A surface built from short strands and loops, where small nonpolar side chains alternate with polar and charged ones, poses an awkward chemical problem. A binder has to bury what nonpolar surface it can find while making up for the hydrogen bonds that polar groups lose when water is displaced. Here that surface belongs to a CopY family transcriptional regulator from Streptomyces, and the binder is a nanobody with three variable loops, CDR1, CDR2 and CDR3.

Target sequence: MTLGALESAVMRVCWEVQAPVTVRAVLDRLNEGRERPLAYTTVMTVMTRLAEKRLLDRAIQGRGYAYTAAVADEAAIAVREVLRAHGDAAVAHFAAEASLDPQLRDRLRRLLEQSP

Starting nanobody: QVQLVESGGGLVQPGGSLRLSCAASGFTFSDYNMIWVRQAPGKGPEWIAYIKADGSIRRDDSTKGRFTISRDNAKNTLYLQMTSLKPEDTALYYCARQDRLGGPFAYRGPGTQVTVSS

This is the structural model for those sequences.
């Protein structure tokens, strides 16, 4: 499973801004230079769906909501999808790749020790 | 390990002031964007103020300039100066670190309670 083009564009805006954003702020950014602007409701629907997928987090901001990325980058999305789709088999293959590359194996071990 | 520890909360009368601190360790504090969030009982989280690594600030207008975020990178500490406190400011206040490249605010502290009451 992959993100659609608009979903990906929204995520890139959220990563680029690096601060909580409203639907309006994302809409305005996406419409920069567009000949046919996106509707507010279209972007709102996409952002709601991304929050349901836990790719965005939502928090109160004044009378409404702001959104922030819930994942660090597209790599995090890709890993989540592989694990969802293939479960233990994906874990086994990640382990196999790591055992062929000692540098990767050491990096993975250190990252796991840093986990909160 | 990444750690964030808030302090400076307590019981204060309406109109009073508090300065909250968030001591950071286990990472290069100066590289990361930080946020203060509060959560009152029975309510969802509310972001209060956001400060980027470069010092630029965004804050929620609902505090009407009463709260000021700042950071001291030499001391690895984030601050929230709170003035003219009101009963509706009663909440658990916590700091959080944004992950790299505009990612999630995944690392947060346990929070410090602020109670504003006569």
């Amino acid at each position: 499973m992959t993100l659609g083009a608009l979903e990906s564009a929204v995520m890139r805006v959220c990563w680029e801004v690096q601060a909580p954003v409203t639907v309006r702020a994302v809409l305005d950014r996406l419409n920069e230079g567009r000949e046919r602007p996106l509707a507010y409701t279209t972007v709102m629907t996409v952002m709601t769906r991304l929050a349901e997928k836990r790719l965005l987090d939502r928090a109160i901001q004044g009378r409404g909501y702001a959104y922030t990325a819930a994942v660090a980058d597209e790599a995090a999305i890709a890993v989540r999808e592989v694990l969802r789709a293939h479960g233990d088999a994906a874990v086994a293959h990640f382990a196999a790749e790591a055992s062929l590359d000692p540098q990767l194996r050491d990096r993975l071990r250190r990252l796991l020790e840093q986990s909160p | 390990q990444v750690q964030l520890v808030e302090s400076g909360g307590g019981l204060v009368q309406p109109g009073g002031s508090l300065r909250l601190s968030c001591a950071a360790s286990g990472f290069t504090f100066s590289d990361y964007n930080m946020i203060w969030v509060r959560q009152a009982p029975g309510k969802g989280p509310e972001w209060i103020a956001y400060i980027k690594a470069d010092g630029s600030i965004r804050r929620d207008d609902s505090t009407k300039g009463r709260f000021t975020i700042s950071r001291d990178n030499a001391k690895n500490t984030l601050y929230l100066q709170m003035t003219s406190l009101k009963p509706e400011d009663t909440a658990l206040y916590y700091c959080a670190r944004q992950d790299r490249l505009g990612g999630p605010f995944a690392y947060r502290g346990p929070g410090t309670q602020v109670t504003v009451s006569s």

Every structure and outcome described here is a computed prediction, and none comes from an experiment. Residues are numbered sequentially along each chain, not by an antibody scheme. Each mutant is made from the best nanobody so far, the incumbent, and compared with it. The first incumbent is the starting design, which has no reliably predicted position on the target.

For predicted binding, is the Phe105His mutant an upgrade or a downgrade? A downgrade. This CDR3 position keeps a flat ring, but a smaller and more polar one. Neither design can be placed on the target with confidence, so no particular contact explains the loss, and Phe105 stays.

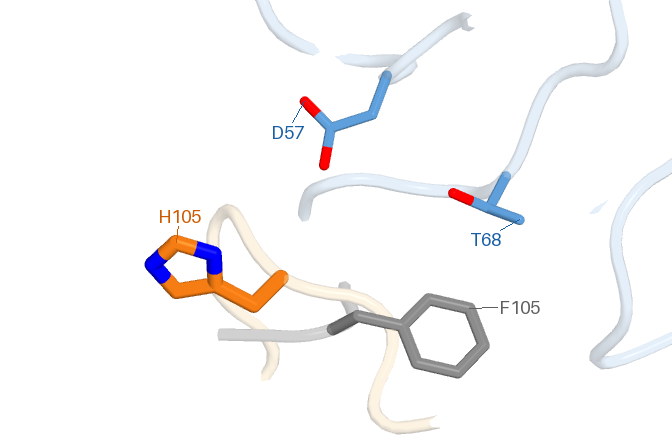
Phe105His is shown near the target's Asp57 and Thr68, with the old side chain gray, the new one orange and target residues blue. Here and below, any dashes link polar atoms that lie close in one sampled model; the description keeps to bonds found in a majority of the models.

Do Phe105Ala and Tyr107Glu together strengthen or weaken the modelled complex? They weaken it. CDR3 gives up two aromatic rings for a methyl group and a negative charge. Lost nonpolar surface is a possible cause, but the binding geometry is uncertain and the two effects cannot be separated.

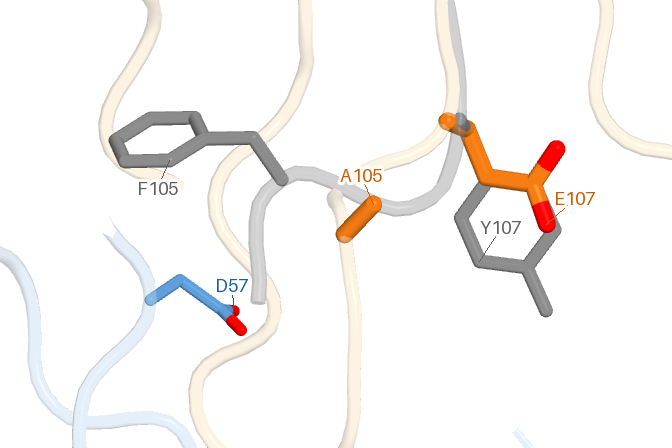
Phe105Ala and Tyr107Glu appear with the target's Asp57, the old binder laid onto the new pose.

What is the net effect on predicted binding when the incumbent receives Pro104Ile? A net loss. Isoleucine adds branched, nonpolar bulk to CDR3 and removes the ring by which proline restrains the backbone. There are no dependable contacts to show which change matters.

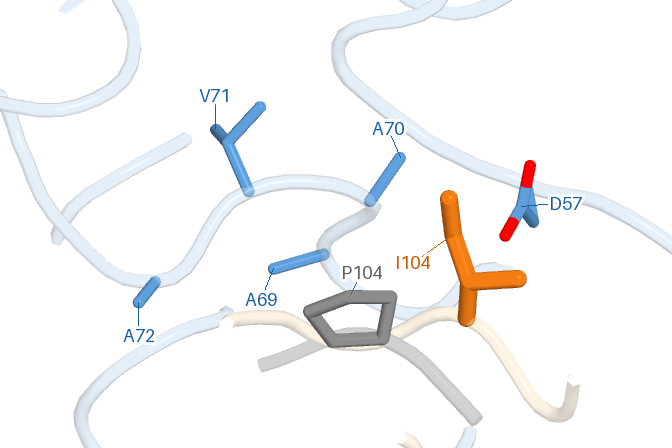
Pro104Ile is shown with the target's Asp57 and Ala69 through Ala72.

Is the mutant carrying Pro104Gln and Phe105Gly expected to be an upgrade or a downgrade? A downgrade. A flexible amide replaces the proline, and its neighbor loses its side chain altogether. This could loosen CDR3, although that is an inference from chemistry alone.

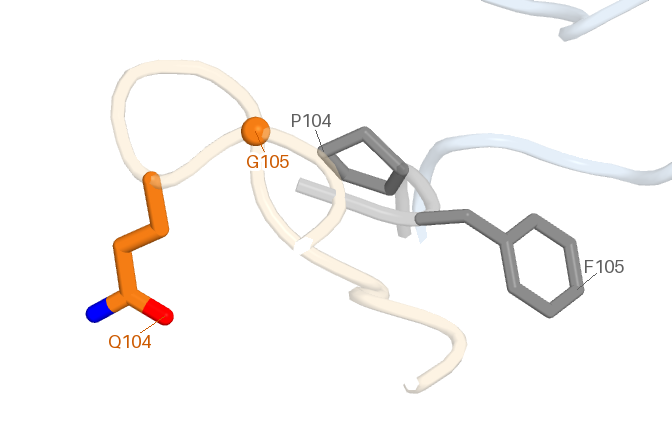
Pro104Gln and Phe105Gly are shown with the old binder laid onto the new pose and no target residue close enough to draw.

Does Pro104Phe strengthen or weaken the predicted complex? It weakens it. An aromatic ring offers CDR3 more surface to bury, yet like isoleucine it falls short of proline. How this mutant meets the target is unresolved.

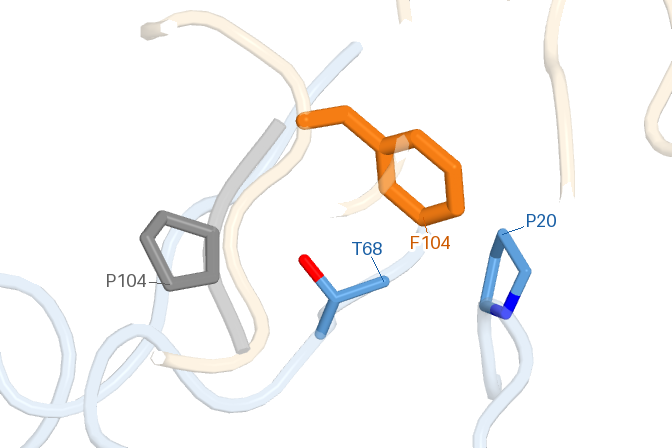
Pro104Phe appears with the target's Pro20 and Thr68, the old binder superimposed on the new pose.

What does Gln98Tyr do to computed binding overall? It brings a net loss. Near the start of CDR3, a slender amide becomes a bulky phenol. Both can form hydrogen bonds, but no partner can be assigned to either, so the cause is unknown.

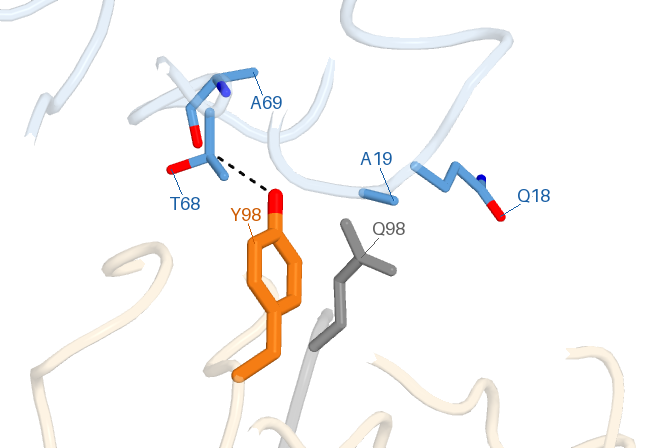
Gln98Tyr is shown with the target's Gln18, Ala19, Thr68 and Ala69.

For predicted binding, does pairing Leu101Thr with Pro104Gly give an upgrade or a downgrade? A downgrade. The middle of CDR3 becomes less hydrophobic and more flexible at once. With no trustworthy placement and neither mutation tried alone, the loss belongs to the pair.

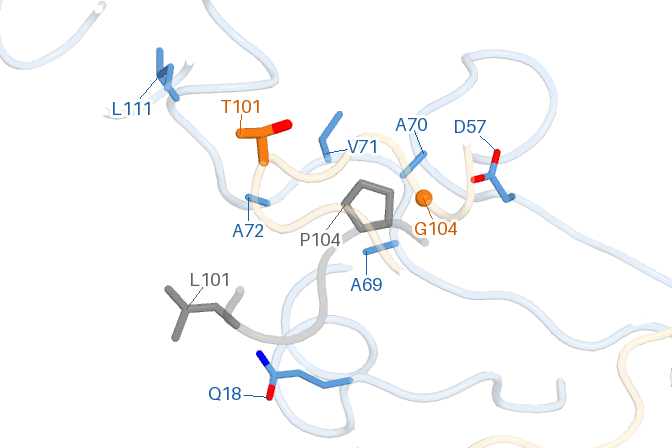
Leu101Thr and Pro104Gly appear with the target's Gln18, Asp57, Ala69 through Ala72 and Leu111.

Does Gly103Ile strengthen or weaken the modelled complex? It weakens it. Glycine can adopt backbone angles that a branched residue resists, so CDR3 may need that freedom here, or may lack room for a side chain. The modelled structures are too uncertain to decide.

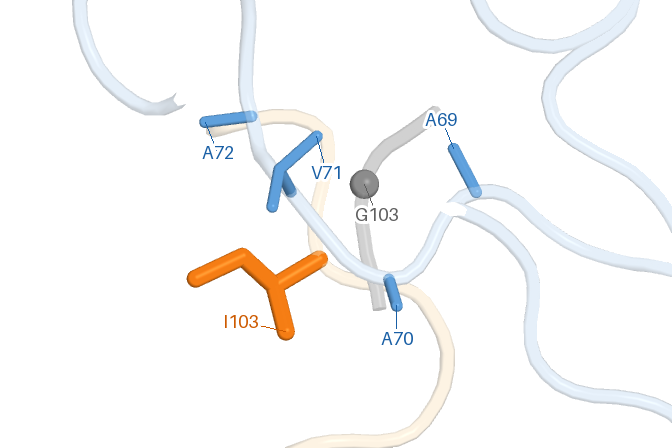
Gly103Ile is shown with the target's Ala69, Ala70, Val71 and Ala72.

What is the net effect on predicted binding of Tyr50Thr with Gly102Asp? A net loss. CDR2 loses an aromatic ring while CDR3 acquires a negative charge. Either could be responsible, and the nanobody's position on the target remains in doubt.

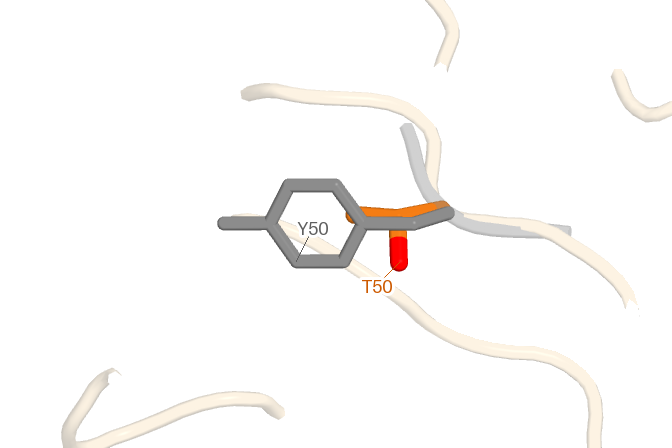
Tyr50Thr is shown with the old binder laid onto the new pose and no target residue near enough to draw.

Is the mutant combining Pro104Met and Phe105His a predicted upgrade or downgrade? A downgrade. Phe105His is already unfavorable alone, and a flexible methionine beside it in CDR3 does not rescue it. No reliable contacts explain why.

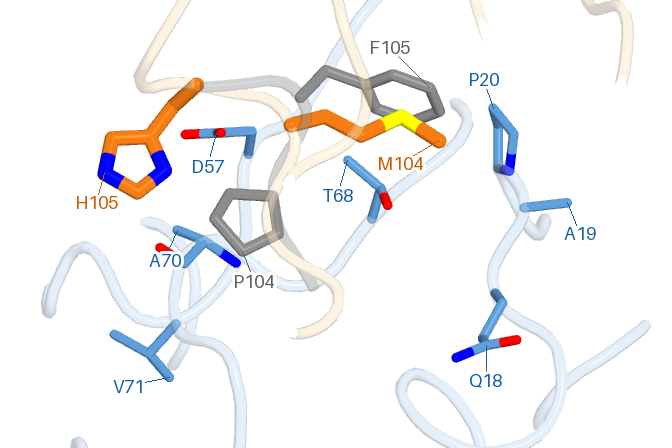
Pro104Met and Phe105His appear with target residues including Gln18, Pro20, Asp57 and Thr68.

Does Tyr50Thr by itself strengthen or weaken the modelled complex? It weakens it, even without Gly102Asp. Threonine keeps a hydroxyl but lacks the ring, suggesting that size or aromatic surface matters at this CDR2 position, though the placement is too doubtful to confirm it.

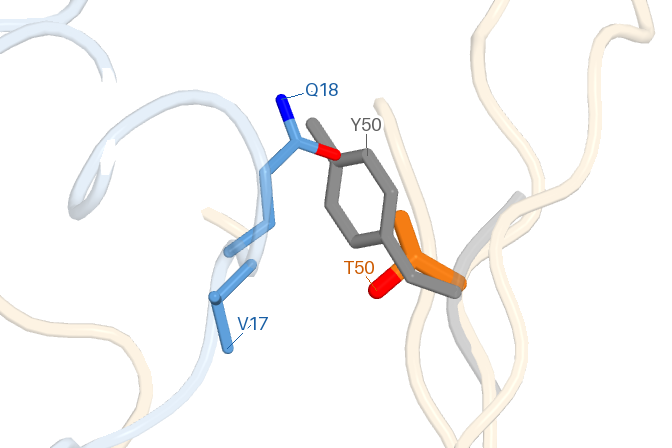
Tyr50Thr appears with the target's Val17 and Gln18, the old binder laid onto the new pose.

What is the net effect of Pro104Ala on predicted binding? A net loss, again without dependable contacts. Small, branched and aromatic replacements have each fallen short, so proline's backbone restraint is a likelier explanation than its size.

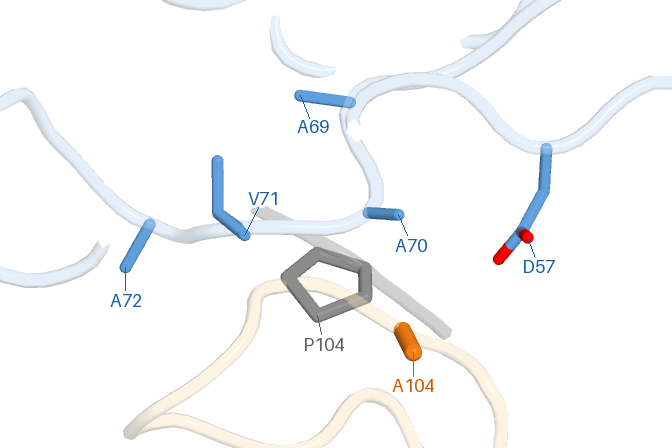
Pro104Ala is shown with the target's Asp57 and Ala69 through Ala72.

For computed binding, is Asn33Gln an upgrade or a downgrade? A downgrade. This CDR1 amide moves just one carbon farther from the backbone, and the uncertain geometry offers no explanation. The starting design remains the incumbent.

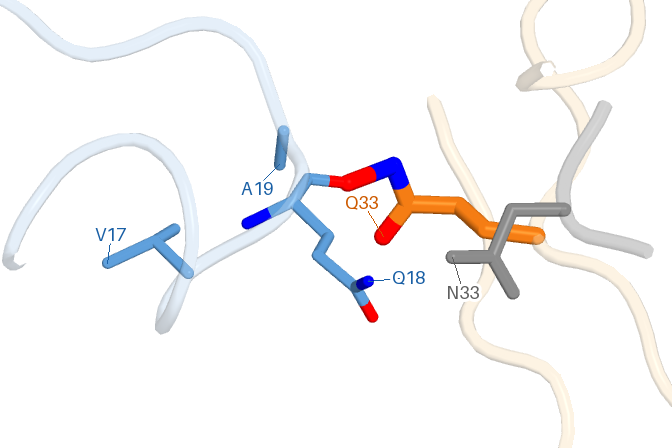
Asn33Gln is shown with the target's Val17, Gln18 and Ala19.

Does Asp99Tyr strengthen or weaken the predicted complex? It strengthens it, and this mutant becomes the incumbent. The nanobody can now be placed on the target, yet Tyr99 makes no consistent contact with it. Exchanging a negative charge for a ring may help indirectly, perhaps by reshaping CDR3.

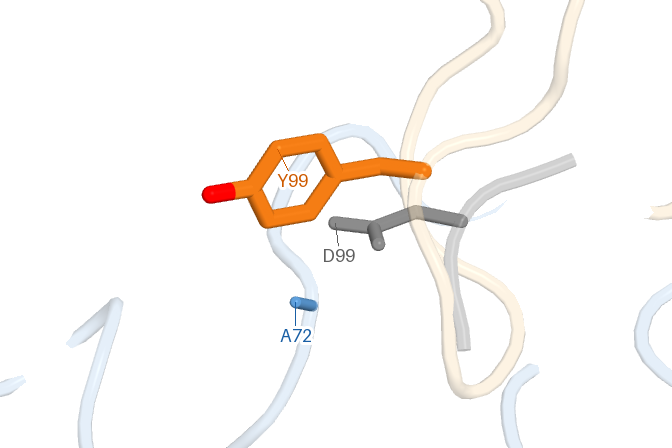
Asp99Tyr is shown with the target's Ala72.

What is the net effect on predicted binding of adding Gly102Gln and Tyr107Val? A large net loss. In the incumbent's CDR3, Gly102 grazes the target's Trp15, Gln18, Ala69 and Val71, while Tyr107 rests against the target's Pro116. The mutant no longer has a reliable position. Glutamine may crowd a tight spot, or valine may fail to cover the proline, and neither mutation is kept.

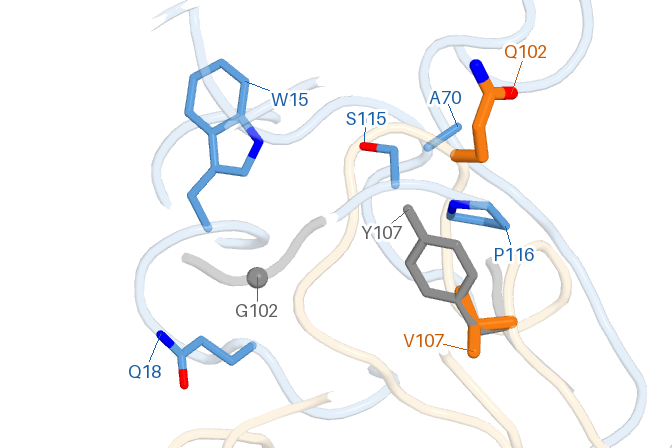
Gly102Gln and Tyr107Val are laid onto the earlier design's pose, with the target's Trp15, Gln18, Ala70, Ser115 and Pro116.

Is the mutant with Tyr50Trp and Arg58Tyr, both in CDR2, a predicted upgrade or downgrade? A large upgrade, and both mutations are carried forward. Tyr50 lies against the target's Ala19 and Pro20, and the broader Trp50 also reaches Gln18 and Thr68. The binder's Arg58 touches only the target's Ala19, whereas Tyr58 covers Ala19 and Pro20 and hydrogen-bonds to Gln61.

The nanobody also shifts. Its Tyr32 gains a hydrogen bond to the backbone of the target's Ser115, and its Trp47 settles against the target's Asp57 and Arg58, while its Phe105 leaves the target's Thr68. Wider aromatic coverage plausibly explains the gain, but neither mutation can be credited alone.

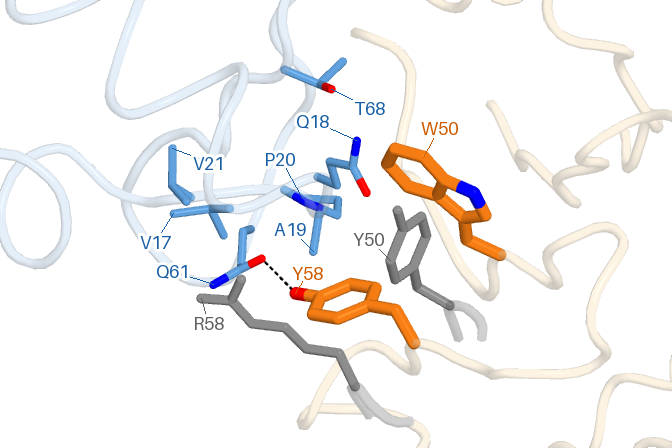
Tyr50Trp and Arg58Tyr are shown with the target's Val17 through Val21, Gln61 and Thr68.

Does Tyr58Trp strengthen or weaken the modelled complex? It strengthens it greatly, giving a new incumbent. Trp58 keeps the contact with the target's Ala19 and Pro20 but gives up the hydrogen bond to Gln61, which now bonds to the binder's Asp60. Elsewhere, the binder's Arg100 stops packing against the target's Gln114. The larger ring may cover the same nonpolar patch better, while Asp60 makes up for the missing hydroxyl.

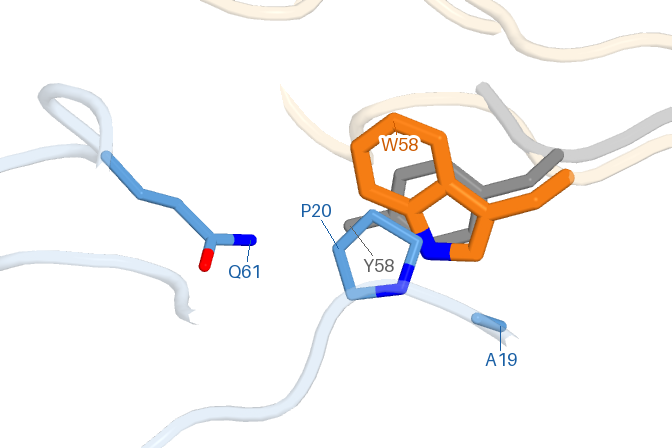
Tyr58Trp is shown with the target's Ala19, Pro20 and Gln61.

The best design carries Tyr50Trp, Arg58Trp and Asp99Tyr. It is predicted to bind far better than the start, with a confidently modelled interface.

Final sequence: QVQLVESGGGLVQPGGSLRLSCAASGFTFSDYNMIWVRQAPGKGPEWIAWIKADGSIWRDDSTKGRFTISRDNAKNTLYLQMTSLKPEDTALYYCARQYRLGGPFAYRGPGTQVTVSS

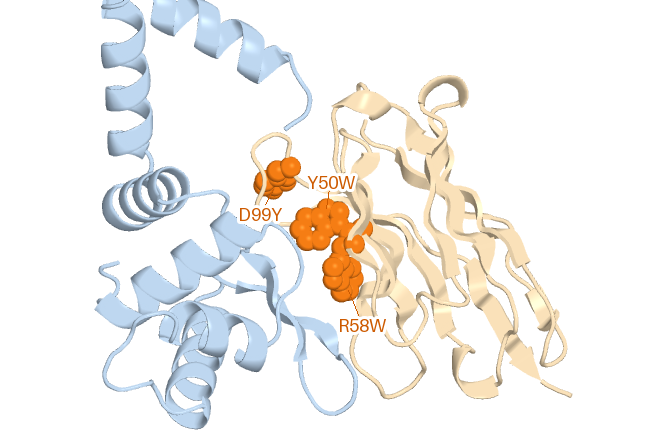
The final complex is shown with the target pale blue, the binder pale orange and the side chains that differ from the start as orange spheres.

The predictions favor broad aromatic side chains over the target's Ala19 and Pro20, with tryptophan the best tried at binder positions 50 and 58. The framework's Trp47 extends this surface across the target's Pro20, Asp57 through Ala59 and Ala66 through Thr68. The target's Pro116 also draws aromatic rings, those of the binder's Tyr107 and, in the final complex, Tyr99.

Hydrogen bonds complete the modelled interface. The binder's Lys52 bonds to the backbone of the target's Gln18, its Asp60 to Gln61, and its Pro45 backbone to that of Ile60, while its Tyr32, Arg97 and Arg100 hold the target's tail from Gln114 to Pro116. The predictions favor keeping these polar groups together with the rings. They disfavor shrinking binder position 50, combining Gly102Gln with Tyr107Val and, at least in the starting design, the replacements tried at Asn33, Gln98, Gly103, Pro104 and Phe105.